This site on the YozE SAM-like domain-containing protein of an Anaerolineales bacterium posed a mixed chemical problem. An acidic loop side chain, which needs water or hydrogen-bond partners, lay beside a largely hydrophobic helical face, and an antibody Fv had to accommodate both.

Target sequence: MELTFKAWLLKQMERQDAIGKLAQIMTKLEPAYVPRRNNDEHKKWADIITRHGELVHVLAFNQAWREYQTAKEATSAAAPA

Starting Fv: VH: QVQLVQSGAEVKKPGSSVKVSCKASGGTVRNFFISWVRQAPGQGLEWMGWIFPIYGFANYAQKFQGRVIITADESSNTAYMELNSLKSEDTAVYYCAKINTGSLYGFSGDYHEYIDIWGQGTMVTVSS VL: DIVLTQTPLSLPVSLGDQASISCRSSQSLVTLTGNTYLHWYLQKPGQSPKLLIYKVSNRYSGVPDRFSGSGSGTDFTLKISRVEAEDLGVYFCSQFVSVSDLTFGAGTKLELK

Co-folded model of the target and the binder:
Amino acid sequence: MELTFKAWLLKQMERQDAIGKLAQIMTKLEPAYVPRRNNDEHKKWADIITRHGELVHVLAFNQAWREYQTAKEATSAAAPA
Amino acid sequence: QVQLVQSGAEVKKPGSSVKVSCKASGGTVRNFFISWVRQAPGQGLEWMGWIFPIYGFANYAQKFQGRVIITADESSNTAYMELNSLKSEDTAVYYCAKINTGSLYGFSGDYHEYIDIWGQGTMVTVSS
Amino acid sequence: DIVLTQTPLSLPVSLGDQASISCRSSQSLVTLTGNTYLHWYLQKPGQSPKLLIYKVSNRYSGVPDRFSGSGSGTDFTLKISRVEAEDLGVYFCSQFVSVSDLTFGAGTKLELK
């Protein structure tokens, strides 16, 4: 039910900007590097991207996270209370 | 114009800790990608870690994991590096440095990952 | 960690000589996006390092055209066509393939014979 960052980001692969580039490296990550769900999804993804990404991906993550939070909030607002 | 000004030289005993400051001017430290690099006398450069304060986290070289803490204080516009459990081989000049990222927000593909601004260095001497 | 091996470690020259410095990487420096973040710095005595060449072959602002960089993959070269007194010091190559793995070569000291 709840929108995850991974699910949201994978939908961005066709974008021509840095967020699209970030989505594309997501598909190259080893399964062992995909974070388990926990209370700090931001920290888990930041750790993965800083381990395997370039600086451009780290900086794109900041904006991607903000867009994801907006999309996540819209999904929660549409759900039955 | 961005400048990084570091705290003064320190003499420390083995087993103690040191905390070096790096005050930014000409910009806001929260928006900077700040790296710490050290250089033992007559030796090369060794990366220690970095902080990107807007993300609220730091990343450390494996060699220093567990001994180094890198932080930033937005109110004083200052980054810090603390190295614990000092040994004589930690005697070095410690640099803070700003990493240039290029035109990331423009998404032009002109990406850089190099250090363009260095602090003046802080000599830390560890001796009995 | 990626190891950068510089040769020579000491390069004695006369003013006006050509100089050539090698940097060899233990693995390819080409990133997932096709970039190669191999850079060259010069550290003059008593000073902080300064950037000369970024991304293999691009001269940083204000760097004279007697400096040139080349190479690919694992093998890189910095050349100085006519050494001047202000060029003396220690040259470092560096790599920044990922934000977790920034390393430097041991340095090459360019010094007068």
């Amino acid at each position: 039910m709840e929108l995850t960052f991974k699910a949201w980001l994978l939908k961005q692969m066709e974008r021509q900007d840095a967020i699209g580039k970030l989505a594309q490296i997501m598909t190259k990550l080893e399964p062992a590097y995909v974070p388990r769900r926990n209370n700090d999804e931001h920290k888990k993804w930041a750790d993965i991207i800083t381990r395997h990404g370039e600086l451009v991906h780290v900086l794109a993550f900041n904006q991607a996270w903000r867009e994801y939070q907006t999309a996540k909030e819209a999904t929660s607002a549409a759900a039955p209370a | 114009q961005v400048q990084l000004v570091q705290s003064g030289a320190e003499v420390k005993k083995p087993g103690s800790s040191v905390k070096v400051s790096c005050k930014a001017s000409g910009g806001t430290v929260r928006n900077f990608f700040i790296s710490w690099v050290r250089q033992a006398p007559g030796q090369g450069l060794e990366w220690m870690g970095w902080i990107f304060p807007i993300y609220g986290f730091a990343n450390y070289a494996q060699k220093f994991q567990g001994r180094v803490i890198i932080t930033a204080d937005e109110s004083s516009n200052t980054a810090y590096m603390e190295l614990n459990s000092l040994k004589s081989e930690d005697t070095a000049v410690y640099y803070c440095a700003k990493i240039n990222t290029g035109s990331l927000y423009g998404f032009s593909g002109d990406y850089h990952e190099y250090i363009d601004i260095w602090g003046q260095g802080t000599m830390v001497t560890v001796s009995s | 960690d990626i190891v950068l091996t510089q040769t020579p470690l000491s390069l004695p020259v006369s003013l006006g000589d050509q100089a050539s410095i090698s940097c060899r990487s233990s693995q390819s420096l080409v990133t997932l996006t096709g970039n190669t973040y191999l850079h060259w710095y010069l550290q003059k005595p008593g000073q902080s390092p300064k950037l000369l060449i970024y991304k293999v072959s691009n001269r940083y602002s204000g760097v004279p055209d007697r400096f040139s960089g080349s190479g690919s993959g694992t093998d890189f070269t910095l050349k100085i066509s006519r050494v001047e007194a202000e060029d003396l010091g220690v040259y470092f190559c560096s790599q920044f393939v990922s934000v977790s793995d920034l390393t430097f070569g041991a340095g090459t000291k360019l010094e007068l014979k």

Nothing was measured: all structures and effects came from prediction. Numbering is sequential along each chain; H: and L: mark the antibody's heavy and light chains, and unprefixed residues are the target's.

In the starting design, the first lead, L:T31, L:T33 and L:Y37 hydrogen-bonded to the acidic E54, while mostly aromatic heavy-chain residues covered L55, V56, V58 and L59.

## Trial 1: H:55 and H:107

Changing Y to F at position H:55 (CDR-H2) and F to Y at position H:107 (CDR-H3) was predicted to be harmless but no gain. H:F55 kept N62 while losing V58 and F61, and H:Y107 lost a faint contact with D17. The starting design remained the current lead.

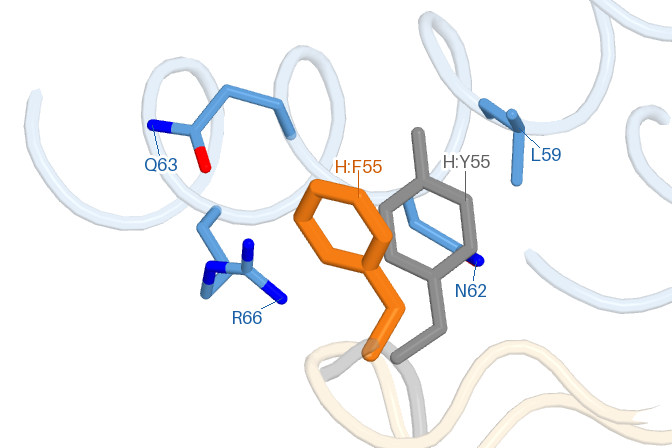
Y to F at H:55 near L59, N62 and R66, with the old binder overlaid on the new pose (old side chain gray, new orange, target residues blue). In every panel, a dashed line is a polar contact in that particular model; the text follows the consensus of the predictions, so the two can differ.

## Trial 2: H:52 and L:32

F to H at position H:52 (CDR-H2), with L to M at position L:32 (CDR-L1), left predicted affinity about level. The original side chains had rested against L59 and I25, respectively. The variant could not be docked confidently, so the tie said little, and neither edit was kept.

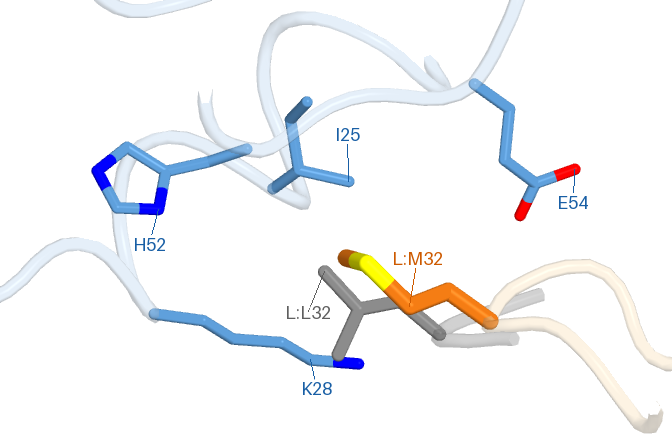
L to M at L:32, with I25, K28 and E54.

## Trial 3: H:55 and L:97

The calculation was indifferent to Y to L at position H:55 with V to F at position L:97 (CDR-L3). H:L55 still reached F61 and N62, though not V58, and L:F97 merely grazed E54. Tyrosine thus seemed dispensable at H:55, but the current lead stood.

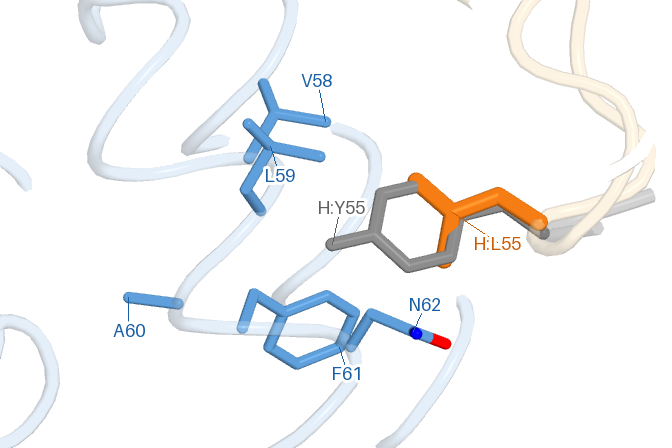
Y to L at H:55, with V58, F61 and N62.

## Trial 4: L:33 and L:98

T to E at position L:33 and S to N at position L:98 (CDR-L3) were predicted to be neutral together. L:T33 had hydrogen-bonded to E54, which a glutamate might repel, while L:S98 had only brushed R51 and G53. With no reliable pose, the tie went unexplained, and both edits were dropped.

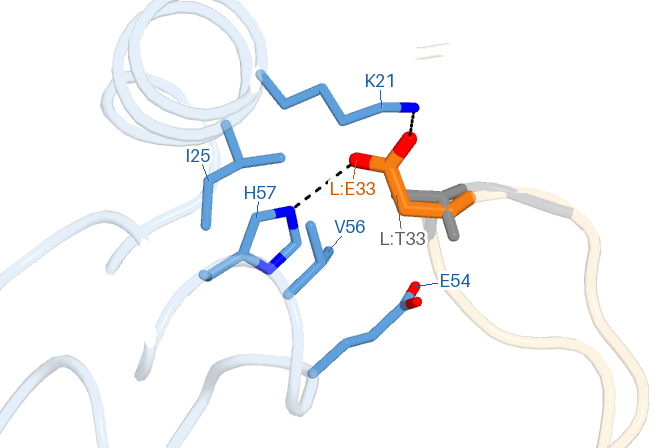
T to E at L:33, with K21, E54 and H57.

## Trial 5: H:107 and L:99

F to P at position H:107 and V to A at position L:99 (CDR-L3) were predicted to be helpful. Alanine gave up V58 but retained T50 and L55 and gained a backbone-to-backbone hydrogen bond with G53, perhaps because a smaller side chain let the loops approach. H:P107 made no lasting contact. Both edits entered the current lead.

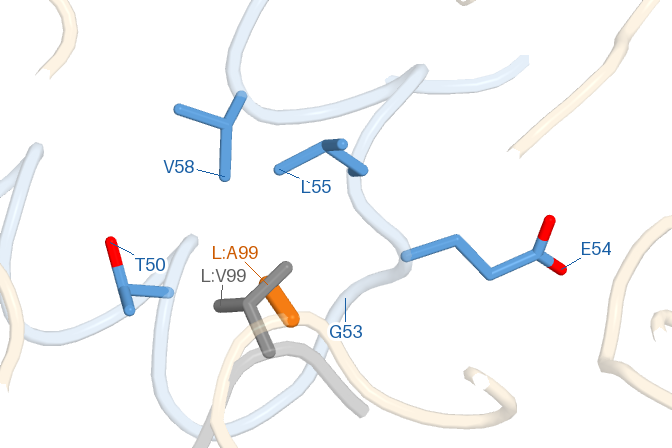
V to A at L:99, with T50, G53, L55 and V58.

## Trial 6: L:32 and L:99

Predicted affinity was lower after L to W at position L:32 and A to Q at position L:99. The replaced residues had made backbone hydrogen bonds to E54 and G53. Larger side chains may have crowded that loop, although no trustworthy pose emerged to confirm it. The pair was discarded.

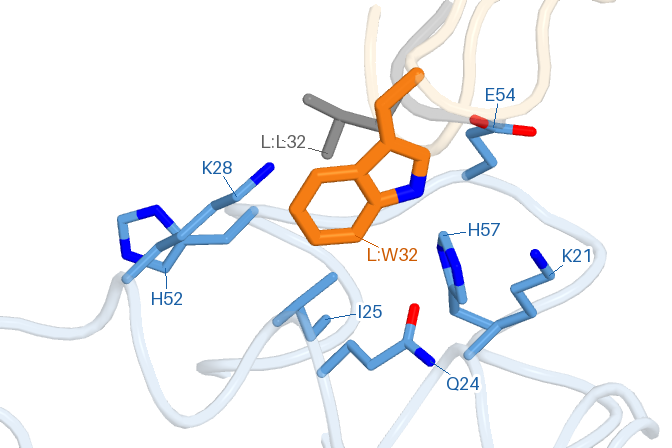
L to W at L:32, overlaid on the earlier pose, with I25, K28 and E54.

## Trial 7: H:100 and H:111

The calculation favored N to P at position H:100 with Y to W at position H:111, both in CDR-H3. Tyrosine had touched V56 and hydrogen-bonded to the A18 backbone. Tryptophan instead spanned L55, V56 and L59, plausibly burying more hydrophobic surface. H:P100 made no steady contact but may have stiffened the loop. Both were carried forward.

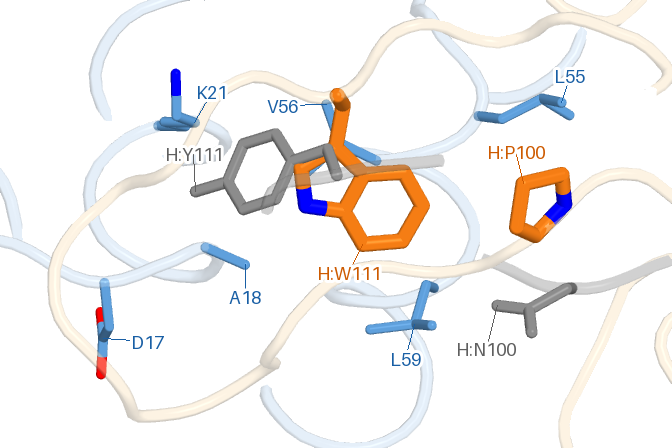
Y to W at H:111 and N to P at H:100, with A18, L55, V56 and L59.

## Trial 8: H:105 and H:113

Y to E at position H:105 and E to R at position H:113, both in CDR-H3, were predicted to be very harmful. The pose changed, and H:E105 lost tyrosine's hydrogen bonds to Q63 and E67. Arginine removed a like-charge pairing with E54 but bonded to the T50 backbone instead of those of L55 and V56, perhaps being too long for the original niche. Neither edit survived.

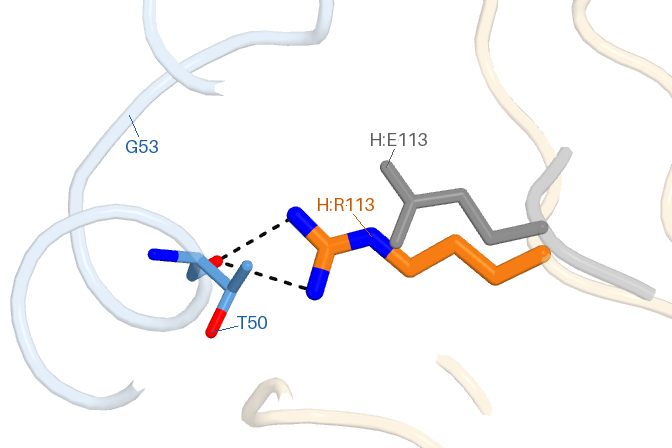
E to R at H:113, with T50 and G53 and the old binder overlaid on the new pose.

## Trial 9: H:103 and L:98

S to F at position H:103 (CDR-H3) with S to Y at position L:98 was disfavored by the calculation. L:S98 had hydrogen-bonded to the R51 backbone and touched H52; tyrosine lay against E54 instead. H:F103 found no stable partner, so the added bulk apparently bought little. The current lead was unchanged.

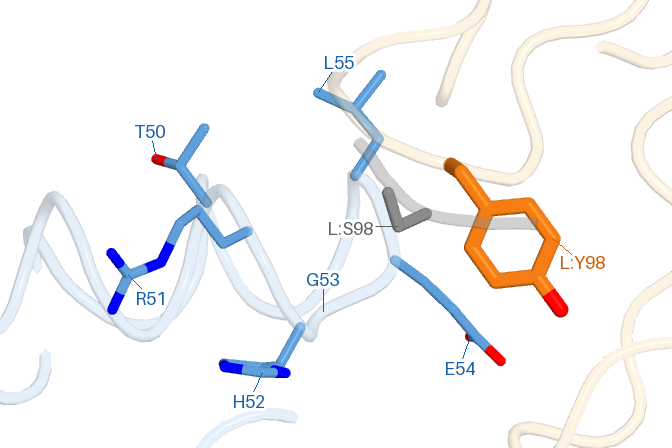
S to Y at L:98, with R51, H52 and E54.

## Trial 10: H:99 and L:37

With I to R at position H:99 (CDR-H3) and Y to R at position L:37 (CDR-L1), predicted affinity was far lower. Isoleucine had contacted L55, and tyrosine had hydrogen-bonded to E54. The pose was too uncertain to interpret, but burying long cations may have cost more than attraction to E54 could repay. Both were rejected.

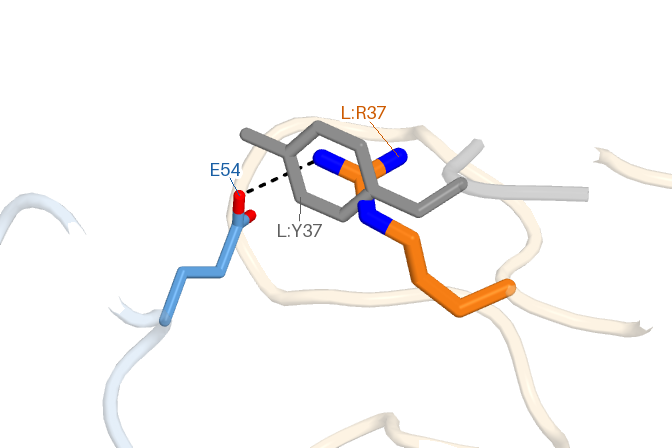
Y to R at L:37, with E54.

## Trial 11: H:28 and H:113

T to S at position H:28 (CDR-H1) and E to Q at position H:113 gave higher predicted affinity. Glutamine kept the packing against E54 and L55 and the hydrogen bond to the L55 backbone, though not that to V56. Removing charge while preserving shape probably relieved repulsion from E54. H:28 had no steady contact before or after. This became the current lead.

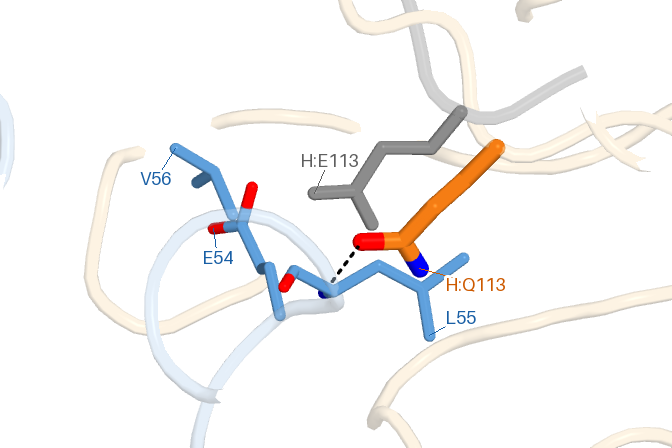
E to Q at H:113, with E54, L55 and V56.

## Trial 12: L:33 and L:37

T to V at position L:33 and Y to S at position L:37 were predicted to be harmful. Both hydrogen bonds to E54 from these positions vanished: valine has no hydroxyl, and serine was presumably too short to reach. The carboxylate was probably left short of partners, and the edits were set aside.

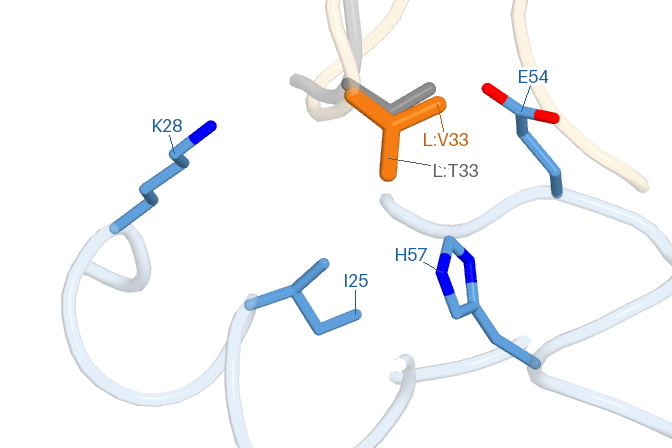
T to V at L:33, with I25, K28, E54 and H57.

## Trial 13: H:99 and H:107

The calculation disfavored I to V at position H:99 with P to I at position H:107. Valine actually met L55 more firmly, and H:I107 only skimmed Q16. Elsewhere, CDR-H3 traded contacts with D17 and A18 for Q63, hinting that proline had shaped the loop. The current lead was retained.

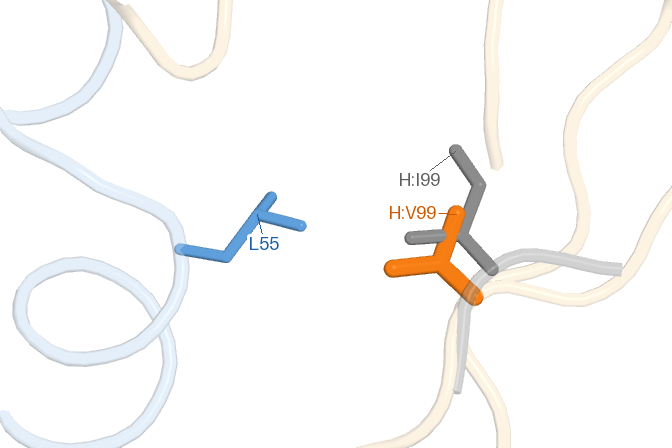
I to V at H:99, with L55.

## Trial 14: H:105 and H:111

Predicted affinity fell with Y to F at position H:105 and W to Y at position H:111. H:Y111 reached only V56, and H:F105 moved from D17 to V56 and L59, while H:L104 lost its backbone hydrogen bond with A18. The smaller ring at H:111 may have let the loop rearrange. Neither edit was adopted.

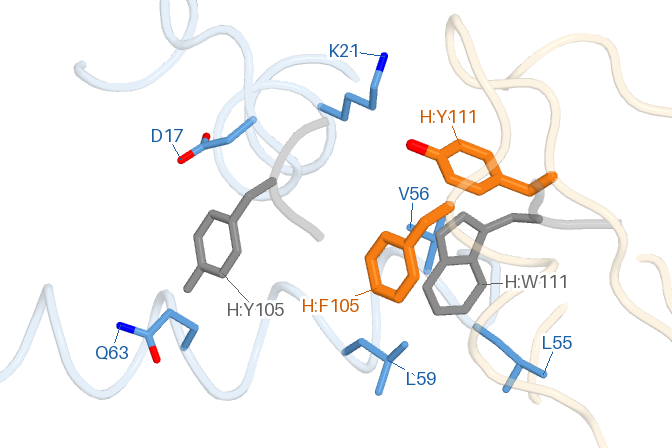
W to Y at H:111 and Y to F at H:105, with D17, L55, V56 and L59.

## Trial 15: H:57 and L:33

F to I at position H:57 (CDR-H2) and T to S at position L:33 were favored by the calculation. Serine preserved the hydrogen bond to E54, whereas isoleucine lost phenylalanine's contact with V58. The gain was not evident locally, although H:G106 and H:S108 newly engaged K21. Both edits joined the current lead.

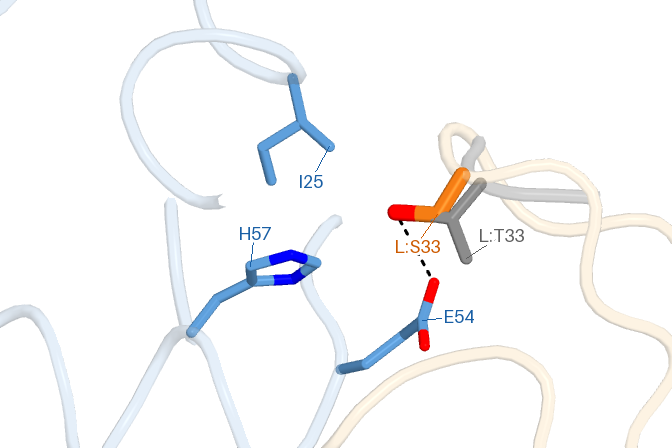
T to S at L:33, with I25, E54 and H57.

## Trial 16: L:32 and L:99

L to I at position L:32 and A to V at position L:99 were predicted to be harmful. Both added packing, against K28 and against E54, L55 and V58, respectively. However, the backbone bond from L:99 to G53 disappeared, as did that from L:S98 to R51, suggesting that valine held the loops apart. The edits were not kept.

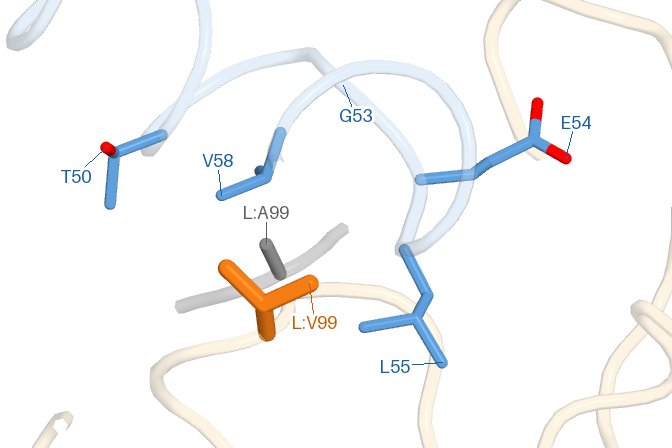
A to V at L:99, with T50, G53, L55 and V58.

## The final design and the site

The best design, from trial 15, had a confidently modelled interface and far higher predicted affinity than the start. It carried H:S28, H:I57, H:P100, H:P107, H:W111, H:Q113, L:S33 and L:A99.

Final Fv: VH: QVQLVQSGAEVKKPGSSVKVSCKASGGSVRNFFISWVRQAPGQGLEWMGWIFPIYGIANYAQKFQGRVIITADESSNTAYMELNSLKSEDTAVYYCAKIPTGSLYGPSGDWHQYIDIWGQGTMVTVSS VL: DIVLTQTPLSLPVSLGDQASISCRSSQSLVTLSGNTYLHWYLQKPGQSPKLLIYKVSNRYSGVPDRFSGSGSGTDFTLKISRVEAEDLGVYFCSQFVSASDLTFGAGTKLELK

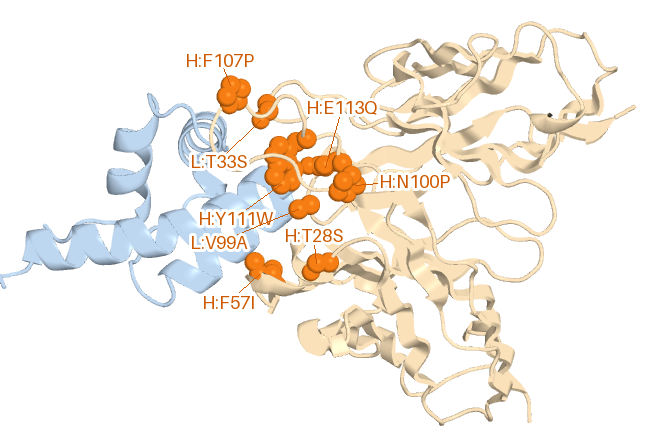
The final complex, with the target pale blue, the binder pale orange and changed side chains as orange spheres.

Because edits came in pairs, individual contributions remained inferences. Around E54, the predictions favored neutral hydrogen-bond donors: L:T31, L:S33, L:N35 and L:Y37, with H:Q113 alongside. Over L55, V56 and L59 they favored broad aromatic cover from H:W111, supported by H:F33, H:W50, H:F52 and L:F96. Along T50 to G53 they favored small side chains, L:S98, L:A99 and L:S100, which allowed hydrogen bonds to the target backbone. H:L104 and H:G106 extended the interface to A18 and K21.

The changes to avoid, by the same predictions, were arginine at H:99, H:113 or L:37, loss of the hydrogen bonds to E54, and extra bulk at L:99.